Scientist: The target is a LuxR family transcriptional regulator from Pantoea, possibly just one domain of it, and the binder is a nanobody.

Target sequence: MIGEDYFSWRENVEQHFQVLTAAPQLKGLLQDYIQSLGFDFFAFFIQHRVPFTRPRVYLHDTYPEAWIKRYKERNYYAIDPVLQRCLRAGKGVEWTPELFCSAKEMWQEAGNFGLLSGFSCSAMASNRAVGILSIGSHRPFITDCRQVELEVKLHFLAEQSLCLLERLNDEALMVQGNDFSQRELEILKWTAEGKTSQEISLILSISEHTVNFYQKNMKKRFNVSNKTQIACYAAAIGVI

Starting nanobody: EVQLVESGGGLVQAGGSLRLSCVASGIDVEDYVLAWYRQPPGNERDWVATINRRETIYADSVKGRFTVSRDNAKNTLYLQMNSLEPEDTATYYCWDFYDNIWGQGTLVTVSS

This is the structural model for those sequences.
Amino acid sequence: MIGEDYFSWRENVEQHFQVLTAAPQLKGLLQDYIQSLGFDFFAFFIQHRVPFTRPRVYLHDTYPEAWIKRYKERNYYAIDPVLQRCLRAGKGVEWTPELFCSAKEMWQEAGNFGLLSGFSCSAMASNRAVGILSIGSHRPFITDCRQVELEVKLHFLAEQSLCLLERLNDEALMVQGNDFSQRELEILKWTAEGKTSQEISLILSISEHTVNFYQKNMKKRFNVSNKTQIACYAAAIGVI
Amino acid sequence: EVQLVESGGGLVQAGGSLRLSCVASGIDVEDYVLAWYRQPPGNERDWVATINRRETIYADSVKGRFTVSRDNAKNTLYLQMNSLEPEDTATYYCWDFYDNIWGQGTLVTVSS
């Protein structure tokens, strides 16, 4: 139901998330909420924007352990159509045979581990990492006629989960090191525009040595080798 | 082509037992995720039980009274229903998770 019941539900969620003091508490709280929606399992998958070739990923879940083990063994992350849709479209995604047409073995195996229906939504963290909240059931068709309800509620739960992890500076998001000074941001922006250290020194009226010092420190902070990577990483995670 | 054909329904007294069969073609019941559903008169379909390669899972309302089994040689899924109650009256369907295919159903009526 959308309306006053939803707003009361939303306030309840905010209150319960606000009192959490440690990331492990998130798992129990999410499980309680998805069970109240009639679902049995959840997975909260976080994919970062960098490194570009092998982005960092994190997973919190209550899925059957054997399914998670199988998922990793088969590298289903690479072909999972739920992840592909949520990372690209940002809309709610119902799990259907049609969705899994490119991953039929994955669909069959998910069913063999008791994941017969589900729904997924995504939200974005301040560092542009994408959090995908998936909920699943051992009952088929539990999502019928609930697409709007689930999309709204799961998106909000995903947002609250990301906000909590940011507030706690949890390793799953680890946004600490994105707090750049005004001078660092200026140098990052001119570096991204392709200016040389000498050109930046003239633009900002500082020595070229000072520019090089800032750029060296930022290479260390991003754990990267050159100016191109500094600029690309800063842009990808929303610093500039 | 996947086909599922249920049989074994009928009239039974409360407290009685009945075994339903679902004969499959186009799939191997040994390897597939299959389920039993029921649709009480005038109501939506309710989940009854699911069998996969690892386990059988039951709805709380039938747990302990109903048992799912399969005979791979006959390519048949069974639903053994014991201690039947009037609220078990429904048309019972089997369902193929992978292909989203239903059988035509078999009616079970439990009289008091």
């Amino acid at each position: 139901m959308i309306g006053e019941d939803y707003f009361s539900w939303r306030e309840n969620v905010e209150q319960h998330f606000q009192v959490l003091t440690a990331a492990p508490q998130l798992k129990g709280l999410l499980q309680d909420y998805i069970q109240s929606l009639g679902f049995d399992f959840f997975a909260f998958f976080i994919q970062h924007r960098v490194p570009f070739t092998r982005p960092r990923v994190y997973l919190h879940d209550t899925y059957p352990e054997a399914w998670i083990k199988r998922y990793k063994e088969r590298n289903y992350y690479a072909i999972d159509p739920v992840l592909q849709r949520c990372l690209r479209a940002g809309k709610g995604v119902e799990w259907t045979p049609e969705l899994f047409c490119s991953a039929k073995e994955m669909w069959q195996e998910a069913g063999n581990f008791g994941l017969l229906s589900g729904f997924s939504c995504s939200a974005m963290a301040s560092n542009r990492a994408v959090g995908i909240l998936s909920i699943g059931s051992h009952r088929p068709f539990i999502t019928d006629c609930r697409q709007v309800e689930l999309e709204v509620k799961l998106h909000f739960l995903a947002e609250q989960s990301l906000c909590l992890l940011e507030r706690l500076n949890d390793e799953a998001l680890m946004v600490q090191g994105n707090d750049f000074s005004q001078r660092e941001l200026e140098i990052l922006k001119w570096t991204a525009e392709g200016k040389t250290s000498q050109e930046i020194s003239l633009i900002l009226s500082i020595s070229e040595h000072t520019v090089n010092f800032y750029q060296k420190n930022m290479k260390k902070r991003f754990n990267v080798s050159n100016k191109t990577q500094i600029a690309c990483y800063a842009a990808a995670i929303g610093v500039i | 082509e996947v086909q599922l054909v249920e049989s074994g329904g009928g009239l039974v007294q409360a407290g009685g037992s009945l075994r339903l069969s679902c004969v499959a073609s186009g799939i191997d019941v040994e390897d597939y995720v299959l389920a039993w559903y029921r649709q009480p008169p005038g109501n939506e379909r309710d989940w009854v039980a699911t069998i996969n390669r690892r386990e059988t899972i039951y709805a709380d309302s039938v747990k302990g009274r109903f048992t799912v089994s399969r005979d791979n040689a006959k390519n048949t899924l069974y639903l053994q229903m014991n201690s039947l109650e009037p609220e078990d009256t429904a048309t019972y369907y089997c369902w193929d998770f992978y292909d989203n295919i239903w059988g035509q159903g078999t009616l079970v009526t439990v009289s008091s």

Where does it sit?

Colleague: On the target's helical stretch from Lys104 to Phe113, neighbouring Leu116, and a loop from His138 to Phe141. Numbering runs sequentially along each chain, without an antibody scheme. All structures and binding effects here, however plausible, are computed rather than measured.

Scientist: Is the variant with N52Q, in CDR2, expected to bind less well than the starting design?

Colleague: Yes, weaker binding is predicted. The binder's Asn52 rests against the target's Asn112. Glutamine keeps the amide but reaches further, perhaps too far, though no reliable pose emerges to confirm that.

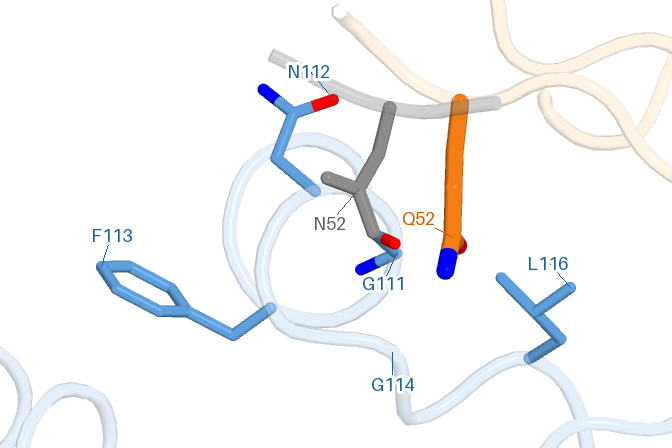
N52Q near target Gly111, Asn112 and Phe113, with the old side chain gray, the new one orange and target residues blue. Here and below, any dashes link polar atoms that lie close in one sampled model; the text counts only contacts that most of the models share.

Scientist: Could F97L, in CDR3, give a tighter hold?

Colleague: No, a looser hold is predicted. The binder's Phe97 lies against target Trp107, Gly111 and Leu116. The leucine variant cannot be placed confidently, but a smaller, branched side chain plausibly covers that patch less well than a flat ring.

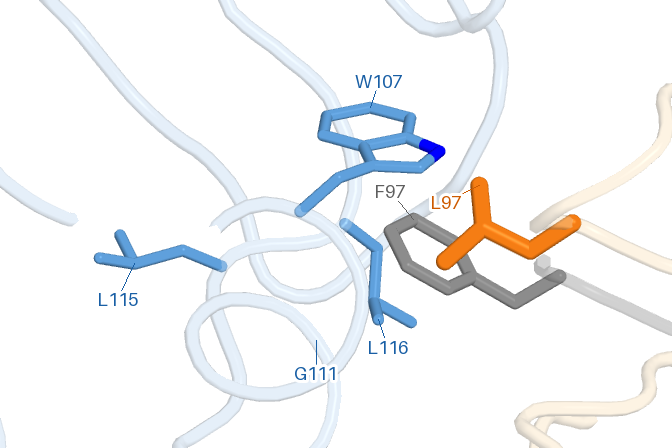
F97L beside target Trp107, Gly111 and Leu116.

Scientist: Does F97W make a better or a worse binder?

Colleague: Neither; predicted binding stays comparable. Tryptophan keeps phenylalanine's partners and adds a hydrogen bond to the backbone of target Leu116, while the binder's Tyr37 picks up target Phe141. A larger ring seems to fit without clear benefit, so Phe97 stays.

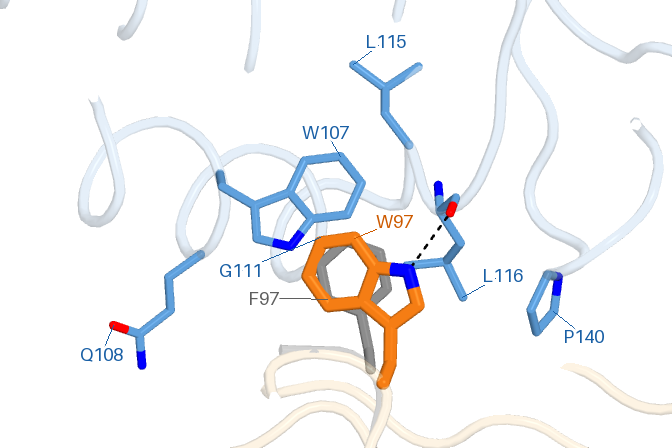
F97W among target Trp107, Gly111 and Leu116.

Scientist: Should we expect N52Y to weaken binding?

Colleague: Yes, weaker binding is expected. The ring replaces a small amide beside target Asn112, and the complex becomes uncertain. Together with the glutamine result, that suggests limited room here.

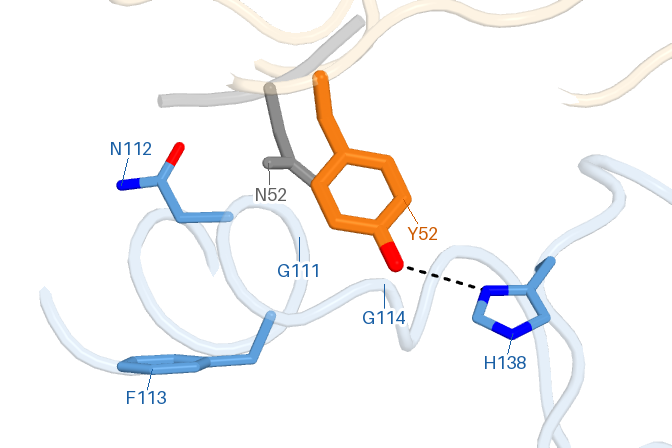
N52Y near target Asn112, Phe113 and His138.

Scientist: Could R53K in CDR2, together with F97Y, tighten the hold?

Colleague: No, the predicted hold stays similar. Lysine touches target Asn112 as arginine does. Tyrosine preserves the ring's packing and adds hydrogen bonds to the backbone of target Trp107 and Gly111, which may only repay the cost of taking its hydroxyl out of water. The starting design remains the running best.

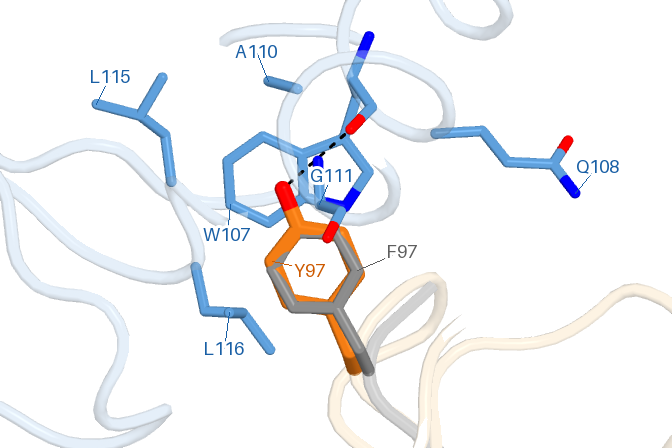
F97Y beside target Trp107, Gly111 and Leu116.

Scientist: Is the binder better or worse with both W95R and Y98F in CDR3?

Colleague: Worse, by prediction. The binder's Trp95 covers target Pro140 and Phe141, while its Tyr98 meets Lys104, Trp107 and Gln108. Putting a charge against that nonpolar loop could be costly, but so could removing the tyrosine hydroxyl. There is no dependable pose, and the effects cannot be separated.

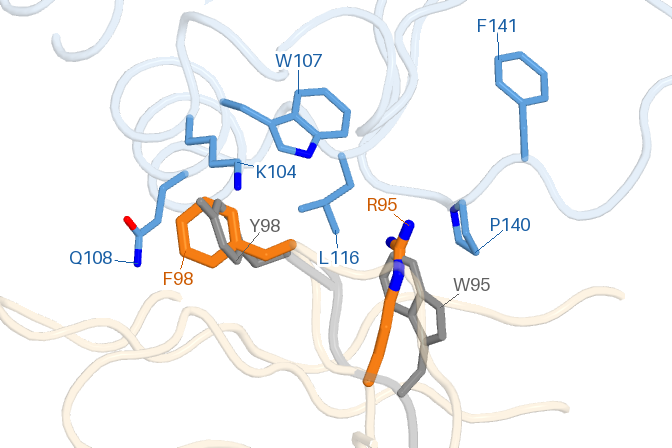
W95R and Y98F with target Lys104, Trp107, Pro140 and Phe141.

Scientist: Is weaker binding predicted for R54Y, in CDR2?

Colleague: No, better binding is predicted. Arginine touches only target Phe113, whereas tyrosine also reaches Asn112, and its ring probably suits the aromatic neighbour better. The backbones of binder Arg53 and Tyr98 gain hydrogen bonds to target Asn112 and Trp107, respectively. Binder Asn100 meets target Pro97, although binder Val33 leaves Leu116. This becomes the running best.

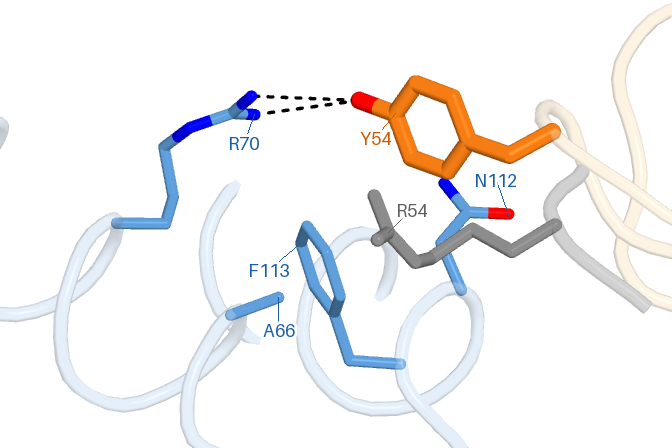
R54Y beside target Asn112 and Phe113.

Scientist: Could V33T, in CDR1, strengthen the grip?

Colleague: No, the modelled grip is looser. The binder's Val33 nestles against target Gly111 and Asn112. Similarly sized threonine trades that packing for a hydrogen bond to the Gly111 backbone. Binder Thr50 gains contact with target Leu116, but Arg53 loses its bond to Asn112 and Trp47 leaves His138. Nonpolar contact appears more useful here.

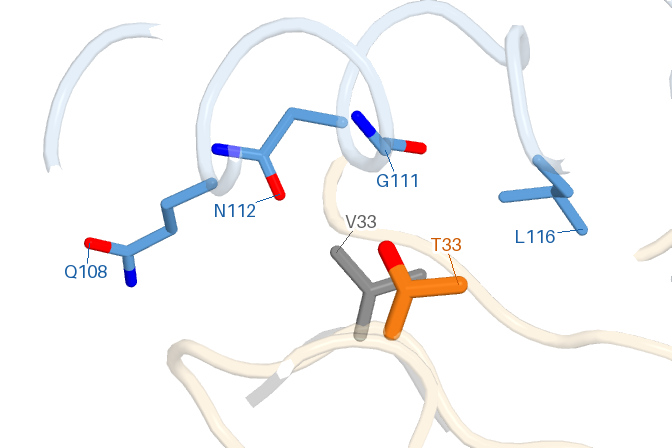
V33T near target Gly111, Asn112 and Leu116.

Scientist: And V33Y, better or worse?

Colleague: A far worse binder is predicted, with no trustworthy pose. Valine sits close against the target helix at Gly111, so I infer that a tyrosine ring has too little space.

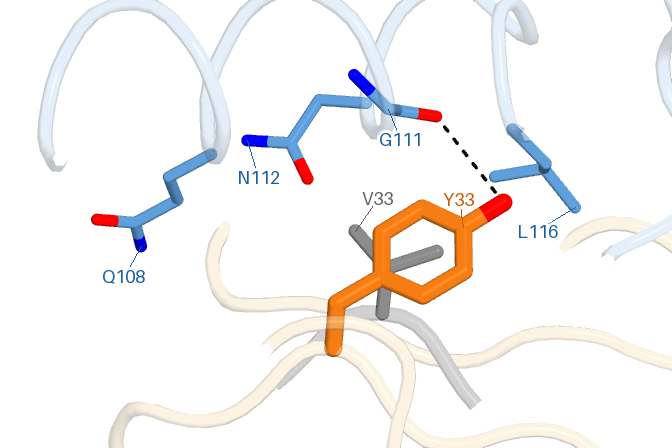
V33Y near target Gln108, Gly111 and Asn112.

Scientist: Is the Y98W variant predicted to bind less well than the running best?

Colleague: Yes, much weaker binding is expected. The binder's Tyr98 lies along target Lys104, Trp107 and Gln108, with its backbone bonded to Trp107. The bulkier indole may disturb that arrangement, though its placement is too uncertain to say.

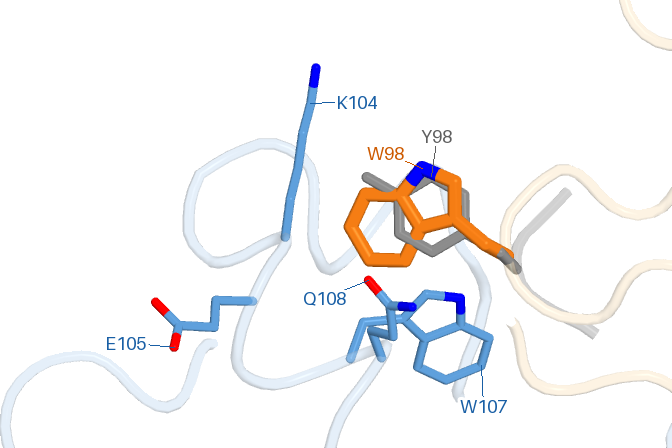
Y98W beside target Lys104, Trp107 and Gln108.

Scientist: Could W95Y give a firmer hold?

Colleague: No, a far looser one is computed. In the running best, the binder's Trp95 spans target Leu116 and Pro140. Tyrosine yields no convincing complex, perhaps because its smaller ring and hydroxyl cannot replace tryptophan's broad nonpolar face.

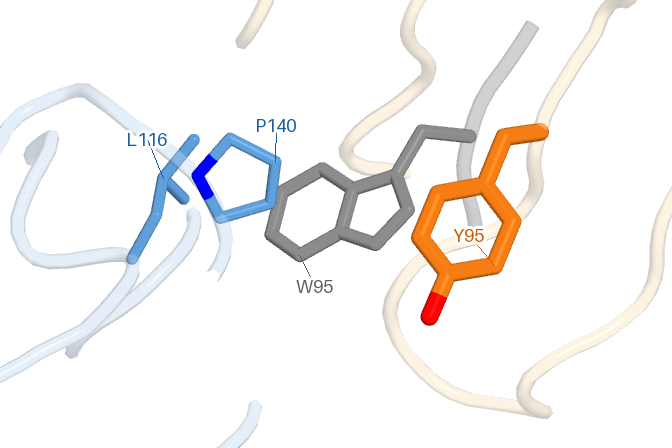
W95Y near target Leu116 and Pro140.

Scientist: Does D31W in CDR1, combined with F97Y, help or hurt?

Colleague: It is predicted to hurt badly. The binder's Asp31 bonds through its backbone to target Gln108, and Phe97 covers Trp107, Gly111 and Leu116; the variant has no reliable pose. The earlier tolerance of F97Y casts suspicion on the bulky Trp31, but that was a different background, so neither mutation takes the blame alone.

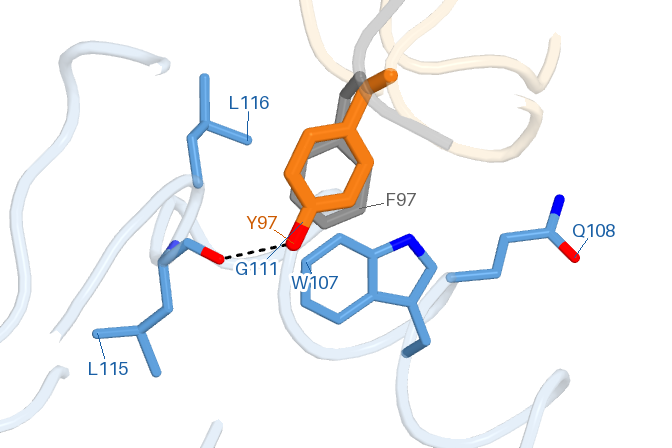
F97Y with target Trp107, Gln108, Gly111 and Leu116.

Scientist: Would you expect R53K on its own to weaken the running best?

Colleague: No, I would expect better binding. Lysine keeps the backbone hydrogen bond to target Asn112 and also packs against that residue. The charge is unchanged, so its slimmer tip may settle more easily. Its earlier neutral showing includes F97Y and lacks Tyr54, so context may matter. We carry Lys53 forward.

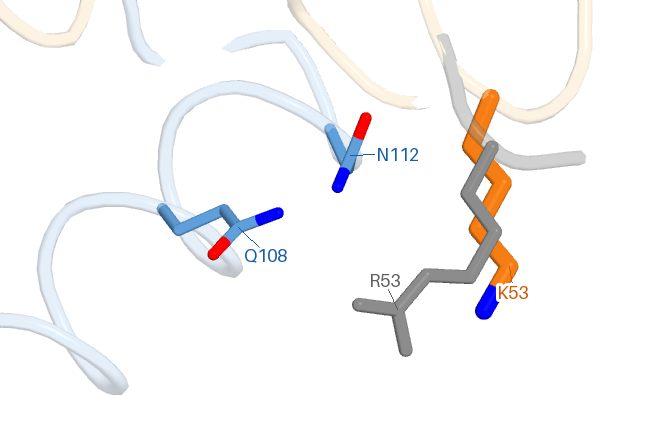
R53K near target Gln108 and Asn112.

Scientist: Could I57Y in CDR2, together with Y98V, give a tighter hold?

Colleague: Yes, a much tighter hold is predicted. The binder's Ile57 has no consistent partner in the running best, whereas tyrosine reaches target Leu116 and His138. Val98 retains Lys104 and Gln108 but gives up the packing and backbone bond with Trp107.

Elsewhere, binder Tyr32 meets target Gln108, Trp47 meets Arg139, and Asn52 bonds to the Gly111 backbone, while Tyr37 and Trp95 leave Pro140. A longer reach on one side and less bulk on the other may let the nanobody reseat, but neither mutation is tested alone. Both enter the running best.

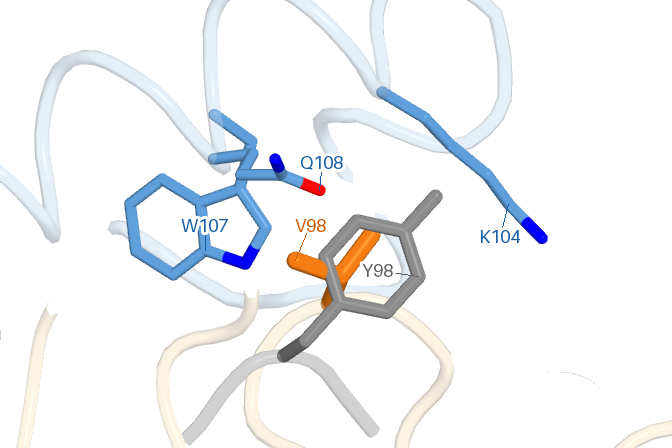
Y98V beside target Lys104, Trp107 and Gln108.

Scientist: In this background, does F97L make a better or a worse binder?

Colleague: A far worse one, by prediction. Leucine still touches target Trp107 and Leu116, but loses the Gly111 contact and the hydrogen bond from its own backbone to Trp107. Binder Tyr37 and Trp95 gain target Phe141, apparently without compensating. Glycine has no side chain, so a flat ring can probably lie against the helix there as leucine cannot.

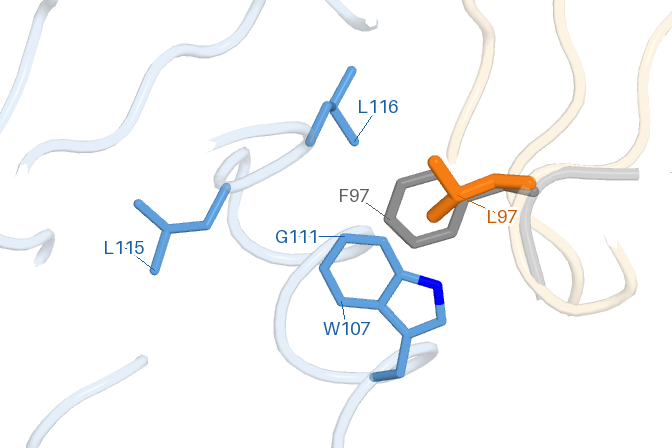
F97L among target Trp107, Gly111 and Leu116.

Scientist: Which design is best overall?

Colleague: The one carrying R53K, R54Y, I57Y and Y98V, with a confidently modelled interface and far better predicted binding than the start.

Final nanobody: EVQLVESGGGLVQAGGSLRLSCVASGIDVEDYVLAWYRQPPGNERDWVATINKYETYYADSVKGRFTVSRDNAKNTLYLQMNSLEPEDTATYYCWDFVDNIWGQGTLVTVSS

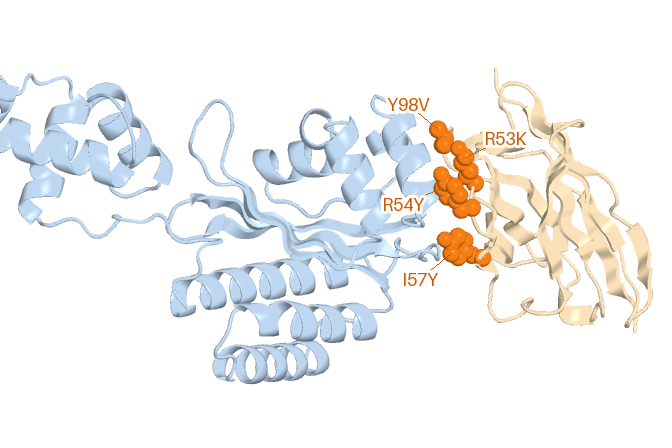
The whole final complex, with the target pale blue, the binder pale orange and side chains that differ from the start as orange spheres.

Scientist: So what does this target want from a binder?

Colleague: The predictions favor an aromatic ring at binder position 97, covering target Trp107, Gly111 and Leu116, with tryptophan kept at 95. Against target Gly111 and Asn112, they favor compact residues: nonpolar Val33 and hydrogen-bonding Asn52. Lys53 and Tyr54 suit target Asn112 and Phe113, and Tyr57, reaching Leu116 and His138, is favored as a pair with Val98. Binder Asp60 and Asp99 form modelled salt bridges with target Arg139 and Lys104, though neither is probed by mutation.

They argue against enlarging binder positions 33, 52 or 98, making 33 polar, putting tyrosine at 95, or replacing the ring at 97 with leucine. At this site, close packing appears to count for more than an added hydrogen bond alone.